An isoleucine in one strand of the target, a bacterial cupin domain-containing protein, met the starting minibinder in two ways: it shared a backbone hydrogen bond with the binder's strand and packed against its first helix.

Target sequence: MKGGWFIGDFAPAAMRCAGAEVAVKHVRAGTHEPLHEHRLATEATVVVAGRIRIGGEEWRTGDIIVVLPHTKTDFTAITDAVLVVVKTPSVIGDKYAVALAPDQVGLG

Starting binder sequence: NKDSPNILRIYNLDFFGLNLNEDFDEEDILEAILNILERLIERLAKAFPDGGAPRRLRKAIRPLLRILRELAKQLKEVLKELRRARKRRQ

All structures and outcomes were computed rather than measured, with the effect of each replacement inferred from a predicted interface. Every trial modified the current lead, initially the starting design. Residues belong to the binder unless assigned to the target.

Trial 1 combined L to N at position 40, which touched target V46 and I64, with A to F at position 60, which touched target L68. The variant was predicted to bind far worse. No reliable pose emerged; burying a polar amide or crowding in a ring could have been responsible.

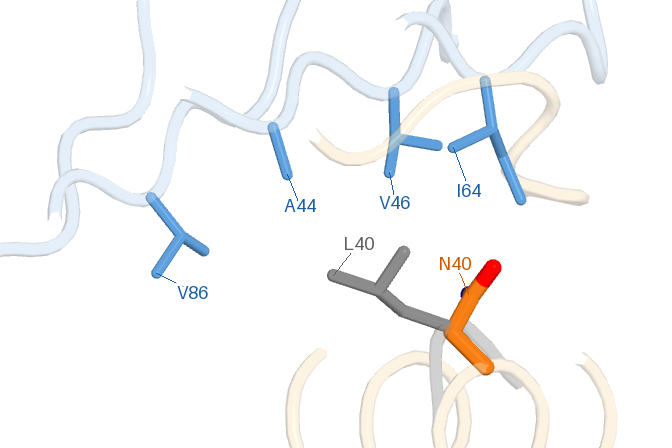
L to N at position 40, overlaid on the earlier pose near target V46 and I64 (old side chain gray, new orange, target blue). These views use one predicted model apiece and draw its polar contacts as dashes; only those that persist from model to model count as bonds in the text.

Trial 2 made I to P at position 36, where the first helix met target V46 and V84. Predicted binding strength shrank sharply. The binder could not be placed confidently, probably because proline disrupted the helix.

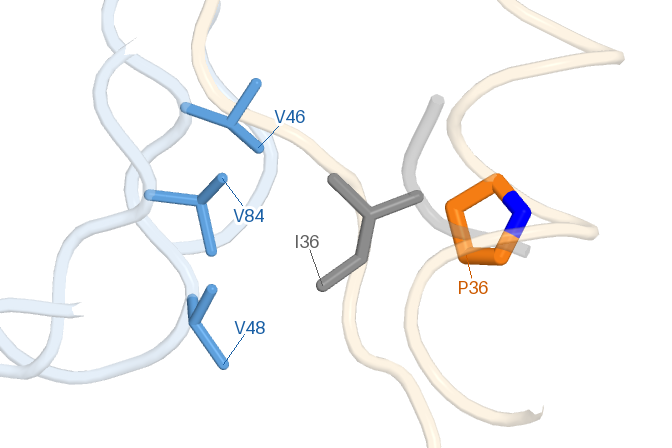
I to P at position 36, overlaid on the earlier pose near target V46 and V84.

Trial 3 paired L to R at position 20, nestled among target V24, V48 and V82, with E to Y at position 22, which lacked a steady contact. The model expected greatly diminished binding. The pose became uncertain, plausibly because a charge suited the valine cluster poorly.

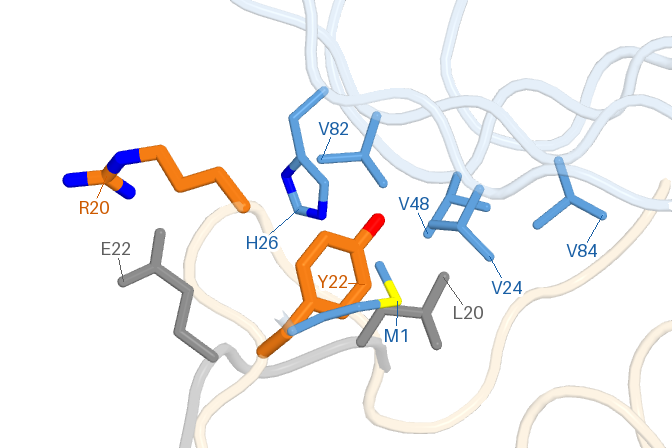
L to R at position 20 and E to Y at position 22, overlaid on the earlier pose near target V24, H26 and V48.

Trial 4 evaluated N to I at position 6, against target L68 and T71, and V to A at position 78, against target M15. The result was a looser predicted binder than the current lead. I6, L8 and I10 lacked their former backbone hydrogen bonds and A78 only grazed target M15, suggesting poorer strand pairing, poorer packing or both.

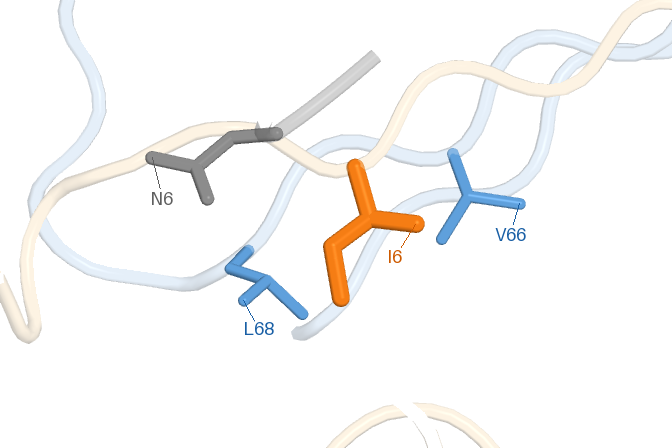
N to I at position 6 near target V66 and L68, with the old binder overlaid on the new pose.

Trial 5 made V to E at position 78, the second-helix contact with target M15. By the model's reckoning this was a stronger binder, and it became the current lead. E78 still packed there, presumably through its methylene groups, and E26 reached target A14, though neither contact clearly explained the gain.

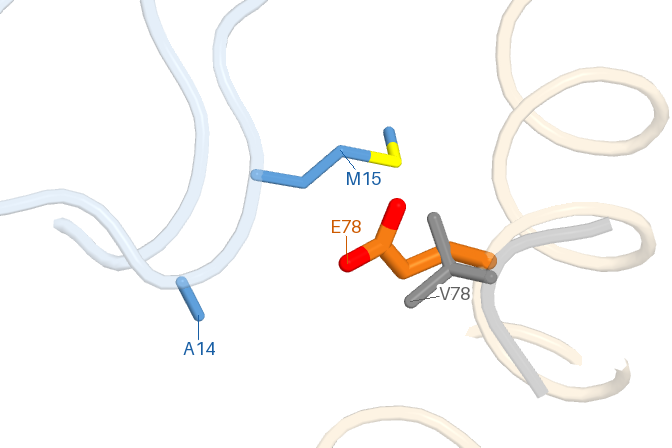
V to E at position 78, beside target A14 and M15.

Trial 6 combined I to V at position 10 (paired with target I64), N to D at 12 (on target G62), D to S at 25 (no steady contact) and I to V at 36 (on target V46 and V84). Modeling suggested that the binder lost affinity. V36 kept its partners while V10 and D12 lost theirs, hinting at a loosened strand.

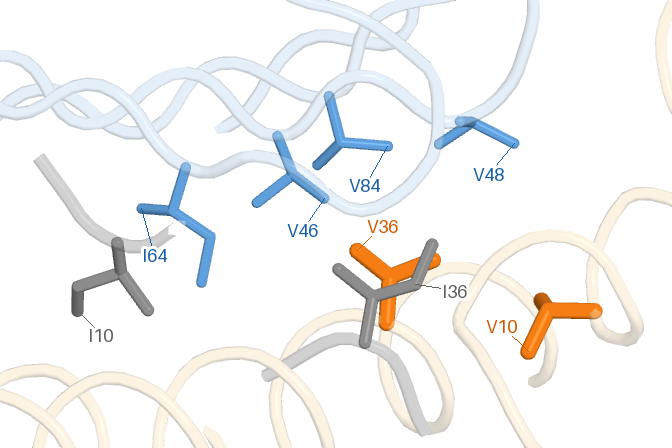
I to V at positions 36 and 10, near target V46, I64 and V84.

Trial 7 made Q to P at position 74 and L to G at 75. Both originals touched target M15, and Q74 hydrogen-bonded to the backbone of target R16. The variant was predicted to bind much worse. It had no dependable pose, perhaps because proline and glycine both destabilize helices.

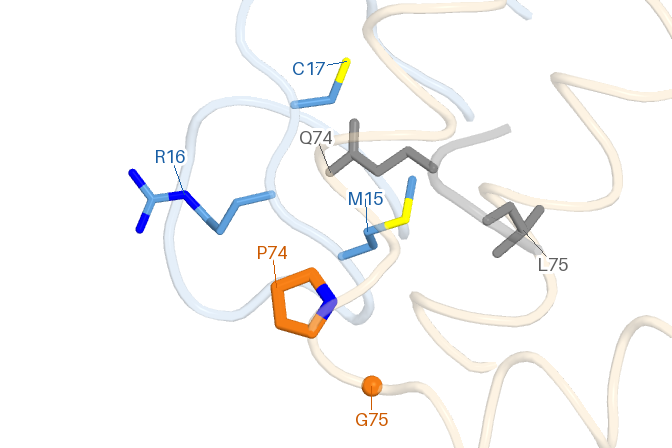
Q to P at position 74 and L to G at 75, overlaid on the earlier pose near target M15 and R16.

Trial 8 made R to W at position 43, which lay against target I64. Computed binding strength fell steeply. W43 found no steady partner and Y11 left target W59; the rigid ring may not have fitted where flexible arginine had.

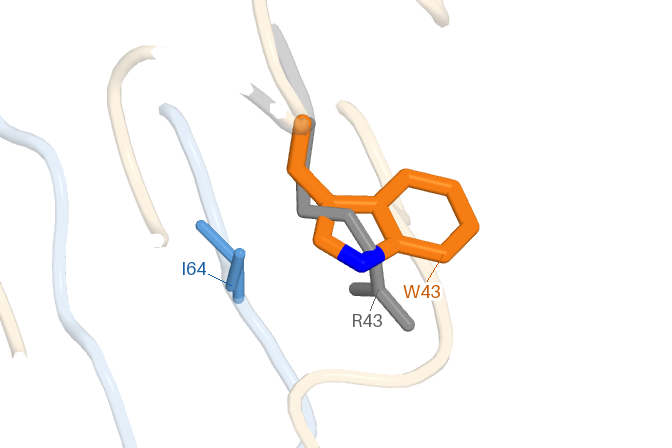
R to W at position 43, near target I64.

Trial 9 made F to W at position 15, a loop contact with target V46 and G62. The model expected essentially unaltered binding, and the current lead stayed. W15 lay against target T61 and G62, apparently an even exchange.

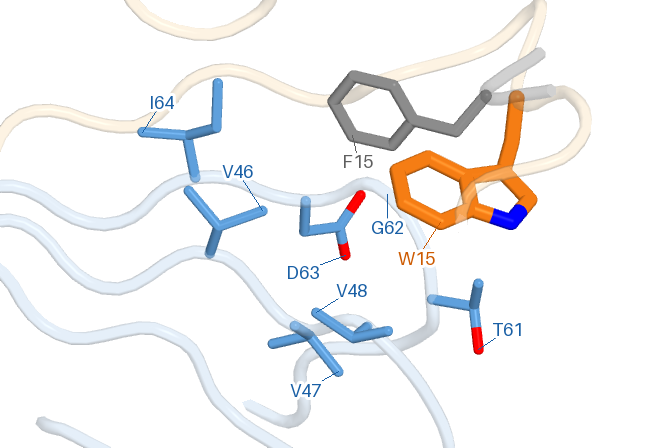
F to W at position 15, near target V46, T61 and G62.

Trial 10 evaluated N to W at position 1, backbone-bonded to target G55, and L to M at 64, which grazed target T42, V66 and T88. The variant was predicted to bind about as tightly as the current lead and was not kept. W1 met target I54 and G55, and M64 met target T42, A44 and T88, but contacts lost at target A14 and V86 may have offset these.

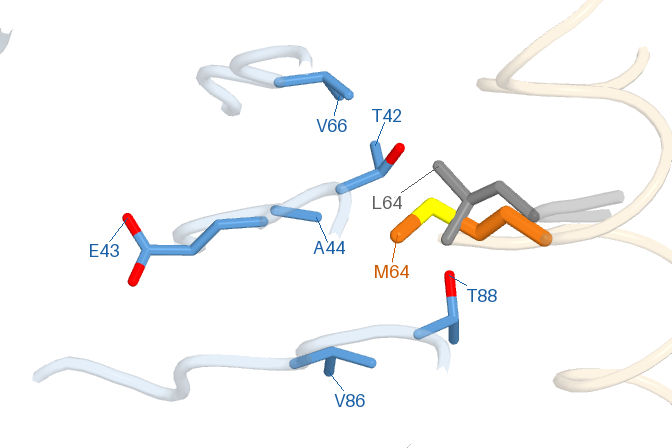
L to M at position 64, near target T42, A44 and T88.

Trial 11 paired I to T at position 29, which brushed target F6 and V24, with L to F at 30, which touched target I7 and A14. The model judged this a stronger binder, and both replacements were carried forward. T29 met target F6, while F30 spanned target F6, A14 and M15. Aromatic packing on this nonpolar patch may have helped, although neither replacement was tested alone.

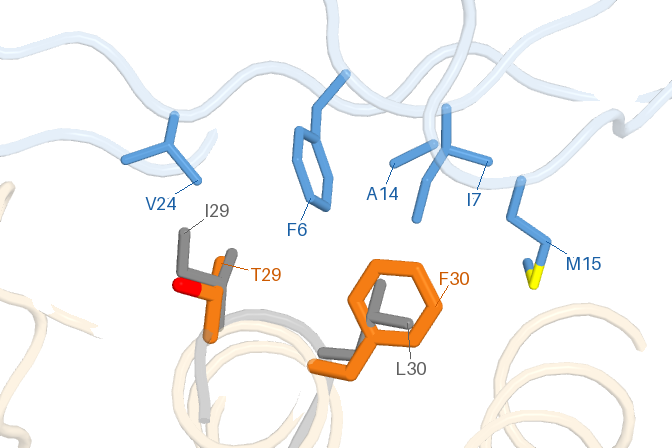
L to F at position 30 and I to T at 29, near target F6, A14 and M15.

Trial 12 combined K to Y at position 2 (on target E57), E to N at 22 (on target H26), A to G at 60 (on target L68) and L to I at 64 (grazing target T42, A44, V66 and T88). Modeling suggested a large loss of affinity. N22 hydrogen-bonded to target H26, but Y2 disengaged, and G60 (faintly) and I64 reached only target T42. Glycine and a β-branched residue may have unsettled the second helix.

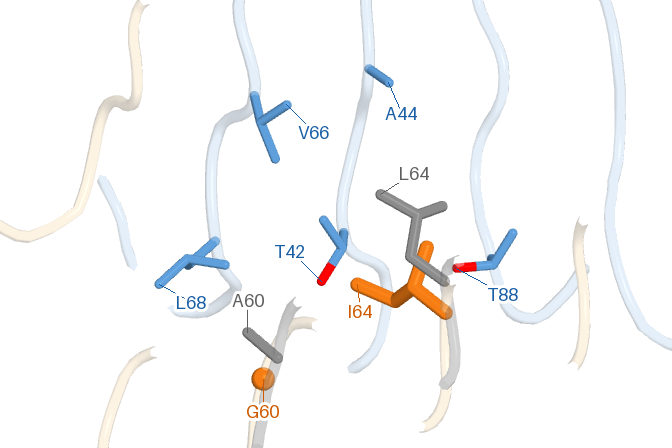
L to I at position 64 and A to G at 60, near target T42, L68 and T88.

Trial 13 revisited L to M at position 64, that same light contact, alongside D to N at 3, R to K at 69 and L to R at 82, all without steady partners. The variant was predicted to bind better and became the current lead. M64 packed against target T42, A44 and T88, and R82 hydrogen-bonded to the backbone of target A14. Because the earlier M64 variant had brought no gain, this bond may have contributed.

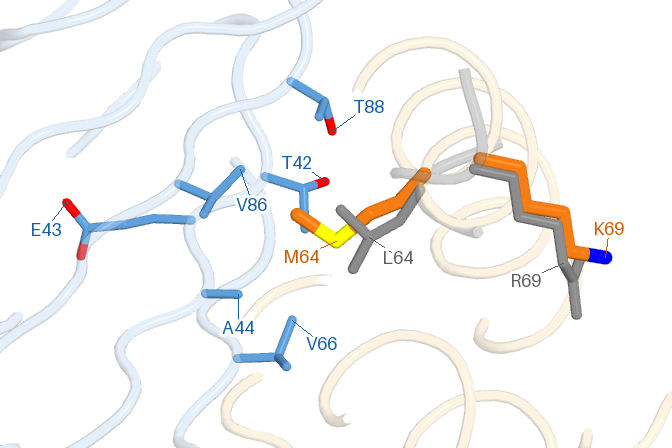
L to M at position 64 and R to K at 69, with target T42, A44 and T88.

Trial 14 combined I to V at position 10 (paired with target I64), F to L at 15 (on target V46 and G62), L to M at 57 (grazing target L68) and L to I at 75 (on target M15). Predicted binding strength grew, and all were kept. V10 held its pairing this time, L15 moved to target V48 and T61, I75 reached target I7, and M57 had no steady contact. The aliphatic side chains may have fitted better, but none could be credited individually.

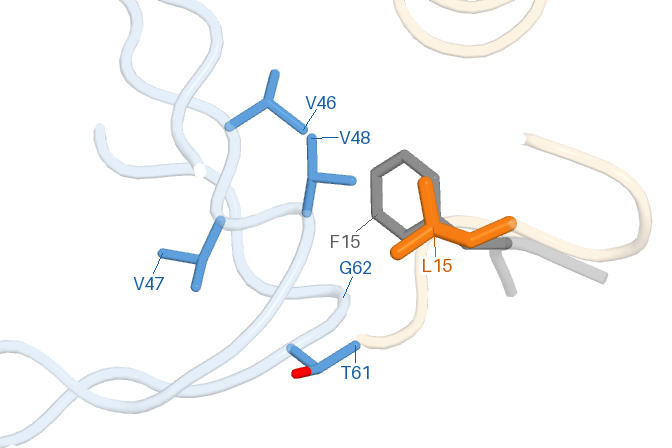
F to L at position 15, near target V46, V48 and T61.

Trial 15 made L to F at position 8, paired with target V66, and L to P at 20, among target V24, V48 and V82. The model expected diminished binding. F8 stayed paired, while P20 gained a backbone hydrogen bond to target H26 but left target V48 and V82, the likelier source of the loss.

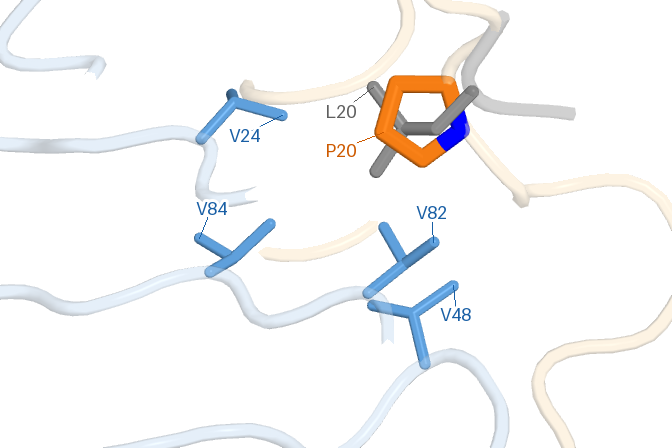
L to P at position 20, near target V24, V48 and V82.

Trial 16 evaluated I to K at position 7, a strand contact with target T71. The result was a looser predicted binder. K7 lay against target W59 and I65, probably an unfavorable setting for a charge, and R9 stopped packing against target E57.

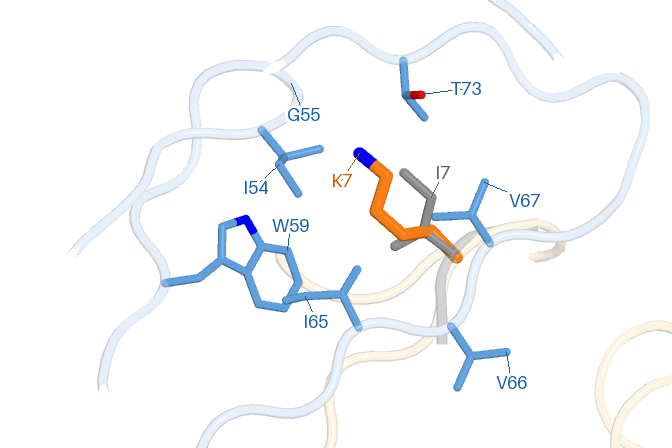
I to K at position 7, near target W59 and I65.

Trial 17 paired L to M at position 13, on target V46, G62 and I64, with I to T at 33, on target F6, V22 and V24. By the model's reckoning it was about as good a binder as the current lead, which was retained. M13 preserved its contacts and T33 kept only target F6; new packing elsewhere, on target M15, V48 and V86, may have compensated.

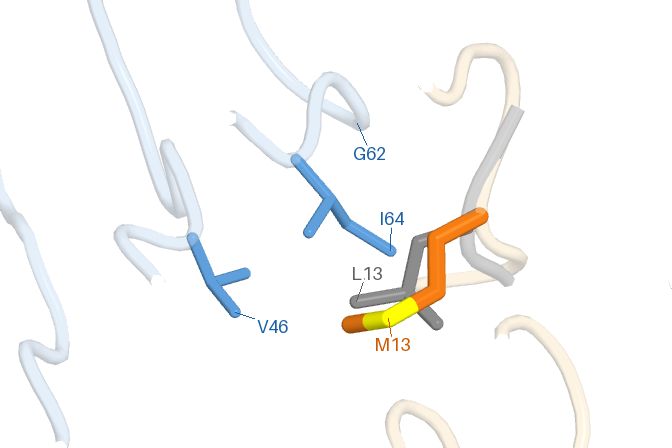
L to M at position 13, near target V46, G62 and I64.

The best design came from trial 14 and also carried the replacements of trials 5, 11 and 13. It had a confidently modeled interface and was predicted to bind far better than the start.

Final binder sequence: NKNSPNILRVYNLDLFGLNLNEDFDEEDTFEAILNILERLIERLAKAFPDGGAPRRMRKAIRPMLRILKELAKQIKEELKERRRARKRRQ

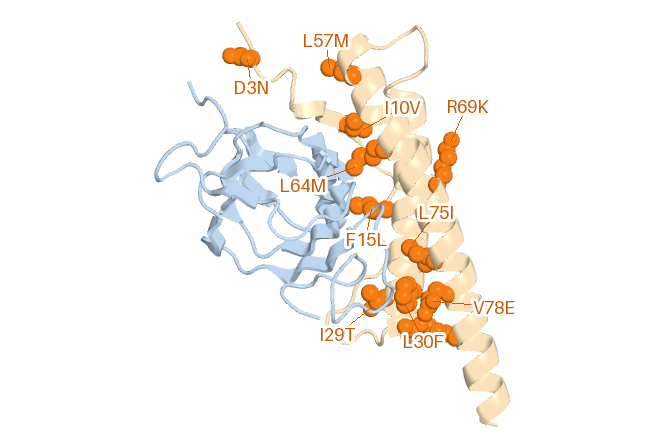
The final complex, with the target pale blue, the binder pale orange and side chains differing from the start as orange spheres.

Overall, the predictions favored a binder whose residues 6 to 13 paired backbone to backbone with target G62, I64, V66 and L68, with nonpolar I7, Y11 on target W59, and R9 salt-bridged to target E57. They favored hydrophobic side chains at positions 13, 15, 20, 36 and 40 over the valine-rich sheet, and arginine over tryptophan at 43. Around target F6, I7, A14 and M15, the preferred designs carried T29, aromatic F30, I75, E78 and hydrogen-bonding R82, while flexible M64 reached target T42, A44 and T88; of these, only E78 was tested alone. The features to avoid, mostly inferred from combined replacements, were proline or glycine in the contacting helices, charge or proline at position 20, lysine at 7, and a polar amide at 40.